# Designing a minibinder for the CSF-1 receptor

The target is an Ig-like C2-type domain of human macrophage colony-stimulating factor 1 receptor.

Target sequence: PWNVLAQEVVVFEDQDALLPCLLTDPVLEAGVSLVRVRGRPLMRHTNYSFSPWHGFTIHRAKFIQSQDYQCSALMGGRKVMSISIRLKVQK

Starting binder: MSILDEFVELAARELPDPEDLAYFRIDAAVFIYLKRERDPGLSDEEIREKMREFLRQYVAMVRRFYAQ

All structures and outcomes here are computed predictions, and none has been confirmed by experiment.

## The binder's helices and target R36, R40 and M43

Problem: With the starting binder as the template, what does Y23W/D27L/F31Q do?

Solution: The mutant scores far below the template. Binder Y23 normally rests against target R36, R40 and Q67, and binder F31 against target H45. Binder D27 forms a salt bridge with target R36 and a hydrogen bond to the backbone of target M43, and a leucine side chain can make neither. The mutant cannot be placed reliably, however, and no single substitution can be blamed.

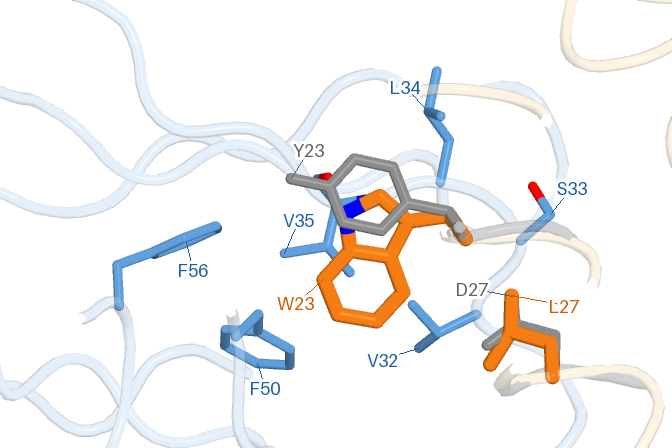
Y23W/D27L near target V32, L34 and F56, with the old binder overlaid on the new pose, old side chains gray, new ones orange and target residues blue. Dashes in these pictures mark polar contacts in a single prediction; the text goes by what most predictions agree on, which may be fewer bonds.

Problem: Does L4A, in the binder's first helix, matter?

Solution: It scores level with the template and is not kept. Neither side chain holds a steady contact with the target. Elsewhere, binder V30 gains packing against target H45, while binder E19, I26 and D27 lose some of theirs.

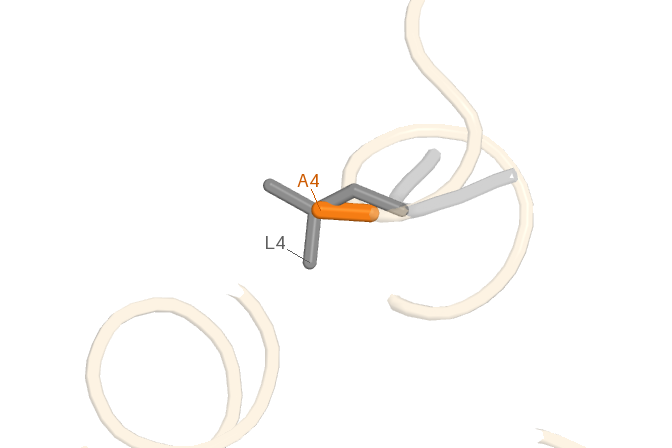
L4A, with no target residue close enough to draw.

Problem: How does Y23A/F54Y/Y66Q fare?

Solution: It is predicted to impair binding greatly, and no dependable pose emerges. The substitutions remove the ring lying against target R36 and R40, add a hydroxyl to a ring touching target M43, and replace a hydrogen-bond partner of R40. Any of them could contribute.

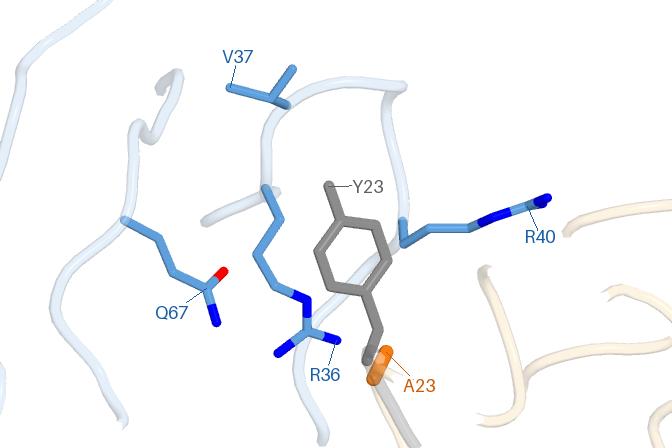
Y23A beside target R36, R40 and Q67.

Problem: What follows from V30E, in the second helix?

Solution: This mutant scores below the template. Valine packs against target Q65, whereas glutamate pairs with target R40 in a different binding pose. The new charge may favor a competing arrangement on this arginine-rich surface.

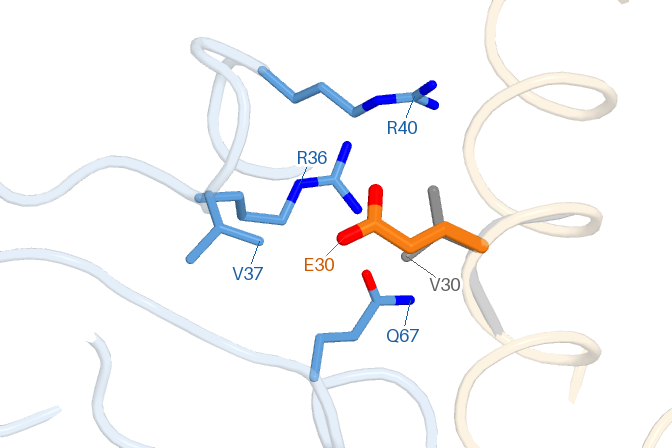
V30E near target R36, R40 and Q67, with the old binder overlaid on the new pose.

## The target loop from G39 to H45

Problem: What is the effect of D20Y, also in the second helix?

Solution: Predicted binding is impaired. Aspartate forms a salt bridge with target R40, while tyrosine hydrogen-bonds to it and lies against both R40 and target P41. Binder D17 and Y66 also lose their links to R40, and binder Q57 leaves target M43. A small acid seems to suit this cluster better than a bulky ring.

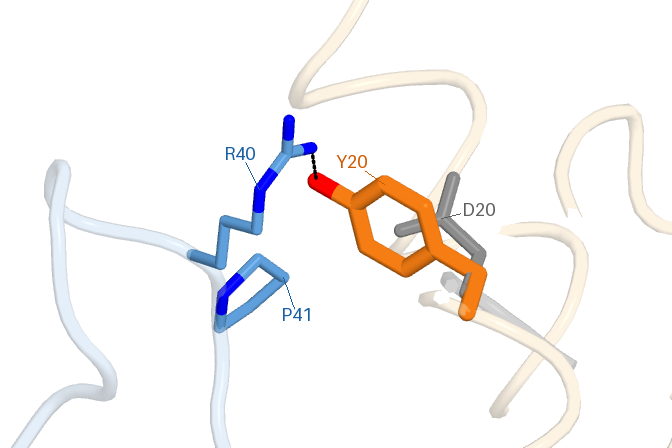
D20Y beside target R40 and P41.

Problem: And F65R, in the third helix?

Solution: It scores below the template. Phenylalanine covers target G39, R40 and P41. With arginine the pose changes, and the side chain hydrogen-bonds to and packs against target H45 instead. A positive charge is probably a poor replacement for a flat nonpolar ring beside target R40.

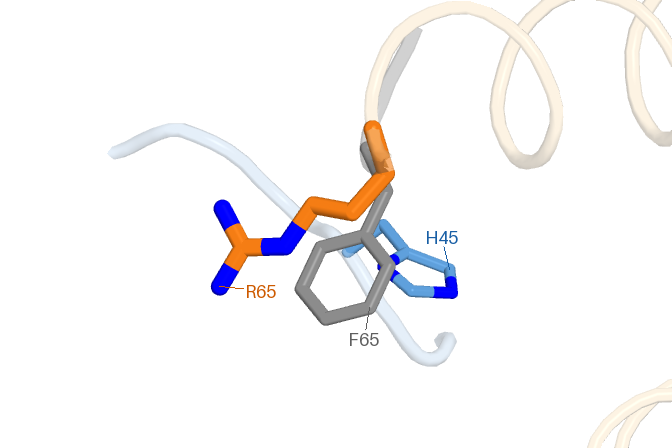
F65R near target H45, with the old binder overlaid on the new pose.

Problem: What happens with Y23E/V30E/F65R?

Solution: The combination scores far below the template. Three uncharged packing residues become charged, and the binder has no trustworthy placement. V30E and F65R are each unfavorable alone, so the share due to Y23E is unknown.

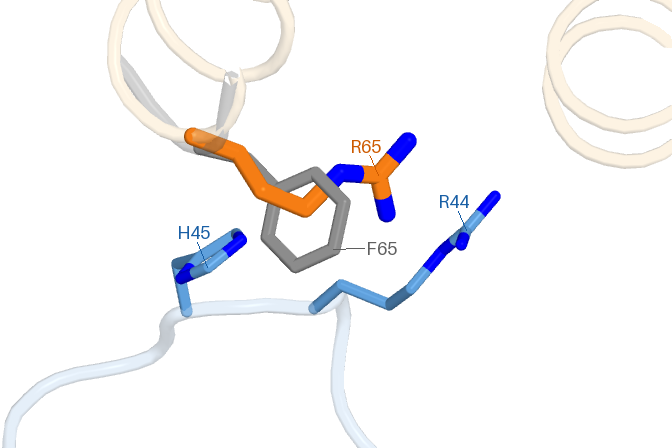
F65R near target R44 and H45, with the old binder overlaid on the new pose.

Problem: How does the third helix take Q57G?

Solution: The substitution is predicted to impair binding. Glutamine packs against target M43, which glycine hardly reaches. New contacts from binder D27 to target H45 and from binder R38 to target N47 do not compensate, and binder E19 stops packing against target R40. Glycine may both uncover the methionine and loosen the helix.

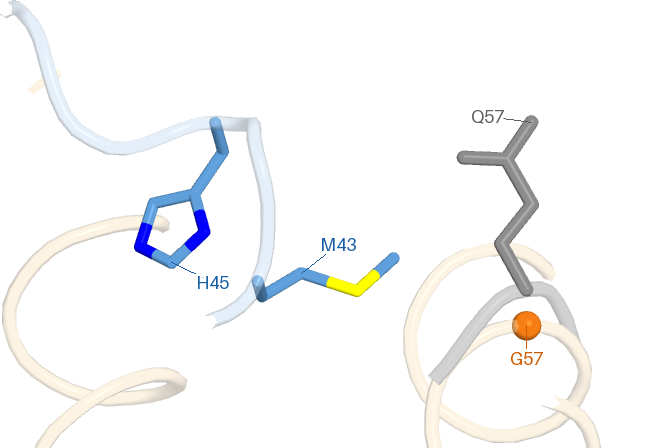
Q57G beside target M43 and H45.

## The target patch from R60 to Q65

Problem: What does I26E do in the second helix?

Solution: By itself, it scores far below the template. Isoleucine makes a hydrophobic contact with target I64, and with glutamate no reliable pose is found. The likely reason is the cost of putting a charge against a nonpolar side chain.

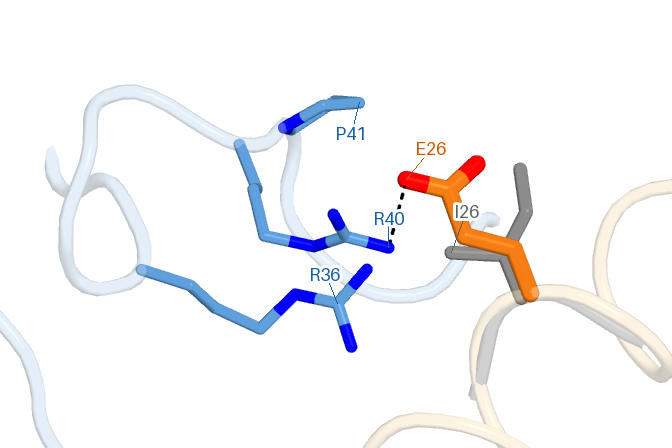
I26E near target R36, R40 and P41, with the old binder overlaid on the new pose.

Problem: How does A22R/R38D/E49A compare?

Solution: It scores above the template and replaces it. Binder R38 has no steady target partner, but aspartate at this second-helix position forms a salt bridge with target R60. Binder L34 gains packing against R60 and binder V30 against target K62, although binder E37 comes near the like charge of target D14. Binder positions 22 and 49 make no steady contact before or after, so the new bridge is a plausible cause, though it is not tested alone.

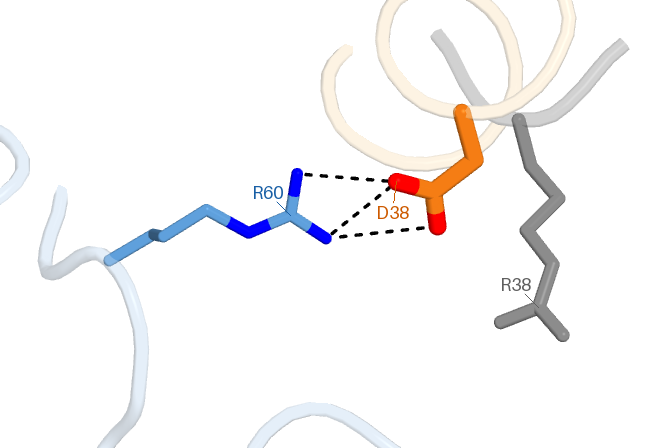
R38D beside target R60.

Problem: On this template, what comes of V30E/L34A/F65R?

Solution: Binding is predicted to be severely impaired. In the template, binder V30 touches target K62, I64 and Q65, binder L34 leans on target R60, and binder F65 covers the target loop around P41. Charging two of these side chains and shortening the other leaves no credible pose, presumably because nonpolar packing suffers across the interface.

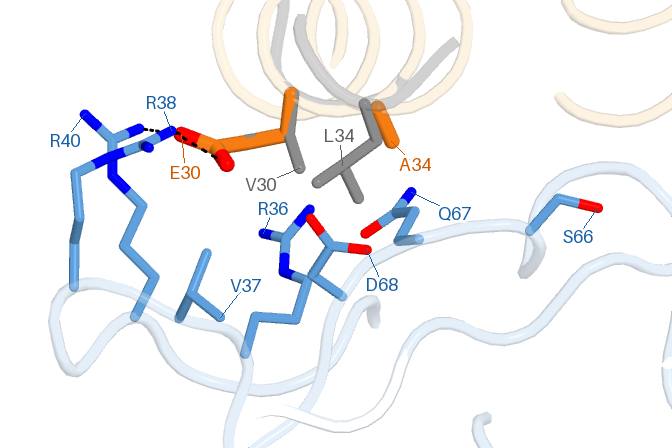
V30E/L34A near target R36, R40 and Q67, with the old binder overlaid on the new pose.

Problem: What about Y33A, in the second helix?

Solution: It is predicted to improve binding, and the mutant becomes the template. Tyrosine packs against target K62, whereas alanine only grazes it, and binder E19 loses its salt bridge to target R40. These contacts do not explain the gain.

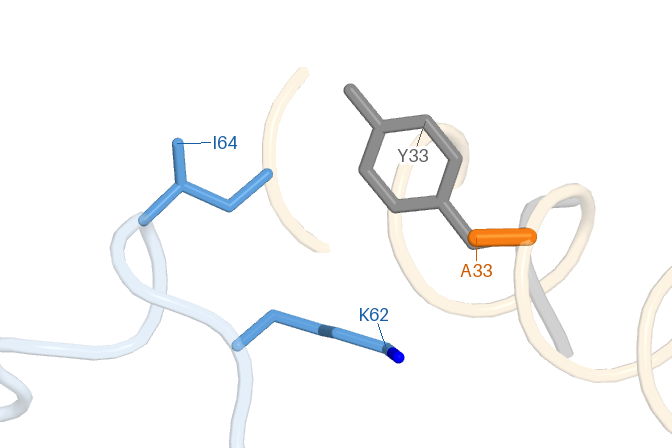
Y33A beside target K62 and I64.

## The surface around target M43 and R40

Problem: Where does the third-helix mutant K50L/Q57D/Y58F land?

Solution: It scores above the template and is carried forward. Binder positions 57 and 58 pack against target M43 before and after, position 50 has no steady target contact, and binder V30 loses its packing against target I64. Phenylalanine may suit the methionine, or the added negative charge may suit this basic surface, but the substitutions cannot be separated.

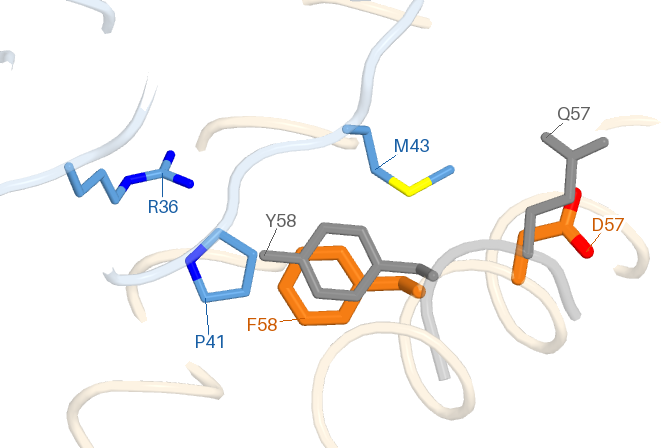
Q57D/Y58F beside target R36, P41 and M43.

Problem: What results from Y23Q/V30S/A33Y?

Solution: The mutant scores far below the template and binds in a different modelled pose. Binder Y23 packs against target R36 and R40, but glutamine finds no steady partner. Binder position 30 leaves target K62 and Q65 to brush target R36, R40 and Q67, and the restored binder Y33 just reaches target R86. Lost packing at positions 23 and 30 may let the binder shift, and the favorable Y33A is undone as well.

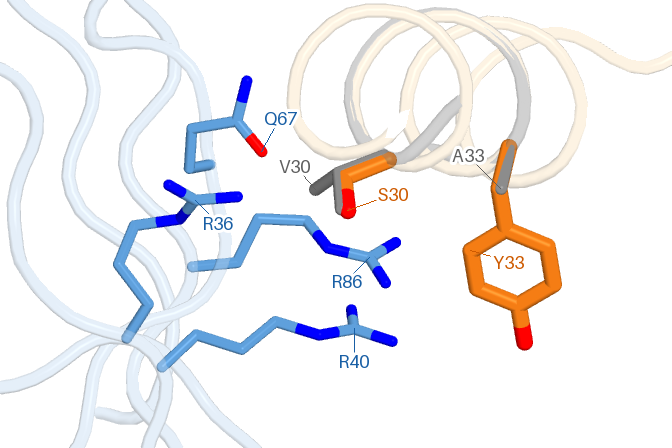
V30S/A33Y near target R36, R40, Q67 and R86, with the old binder overlaid on the new pose.

Problem: How does R22E/D57Q/F65W perform?

Solution: It is predicted to impair binding sharply. Binder position 22 loses a faint contact with target Q67, while position 57 stays against target M43. Tryptophan keeps packing against target G39 and P41, hydrogen-bonds to the G39 backbone and reaches target K79, but gives up target R40. Binder V30 regains target I64, yet binder D27 loses both its hydrogen bond and its packing with M43. The larger ring may disturb the fit along the loop, though its effect is not isolated.

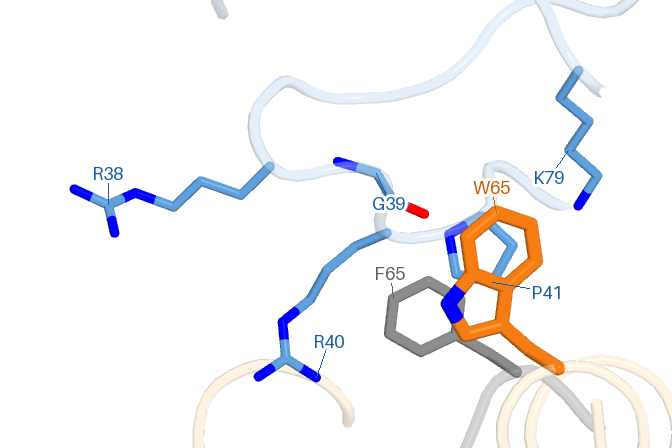
F65W beside target G39, R40, P41 and K79.

## The whole interface

The best design carries A22R/Y33A/R38D/E49A/K50L/Q57D/Y58F. It scores far above the starting binder, and its interface is predicted with confidence.

Final sequence: MSILDEFVELAARELPDPEDLRYFRIDAAVFIALKREDDPGLSDEEIRALMREFLRDFVAMVRRFYAQ

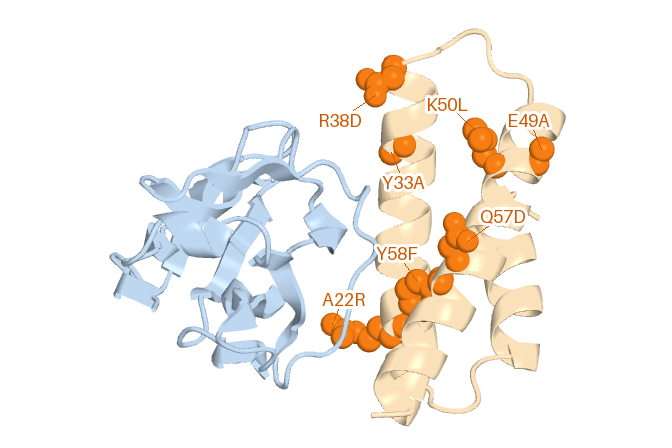
The final complex, with the target pale blue, the binder pale orange and side chains that differ from the start as orange spheres.

The predictions favor acids placed opposite the target's basic residues. Binder D17 and D20 pair with target R40, binder E19 with target R38, and binder D27 with target R36. Further along the helix, binder E37 and D38 meet target R60, with E37 also reaching target K62.

Among these charges, the favored contacts are largely nonpolar. Binder Y23 lies against target R36 and R40, binder I26 against target I64, and binder F31 against target H45, while binder V30 and L34 flank target K62. Binder F54, D57, F58 and M61 surround target M43, and binder F65 covers target G39 to P41. At binder position 33, alanine is preferred to tyrosine.

The predictions argue against glutamate at binder positions 26 and 30, arginine at 65, tyrosine at 20 and glycine at 57. Replacing binder Y23 also looks risky, although it is only tried alongside other substitutions.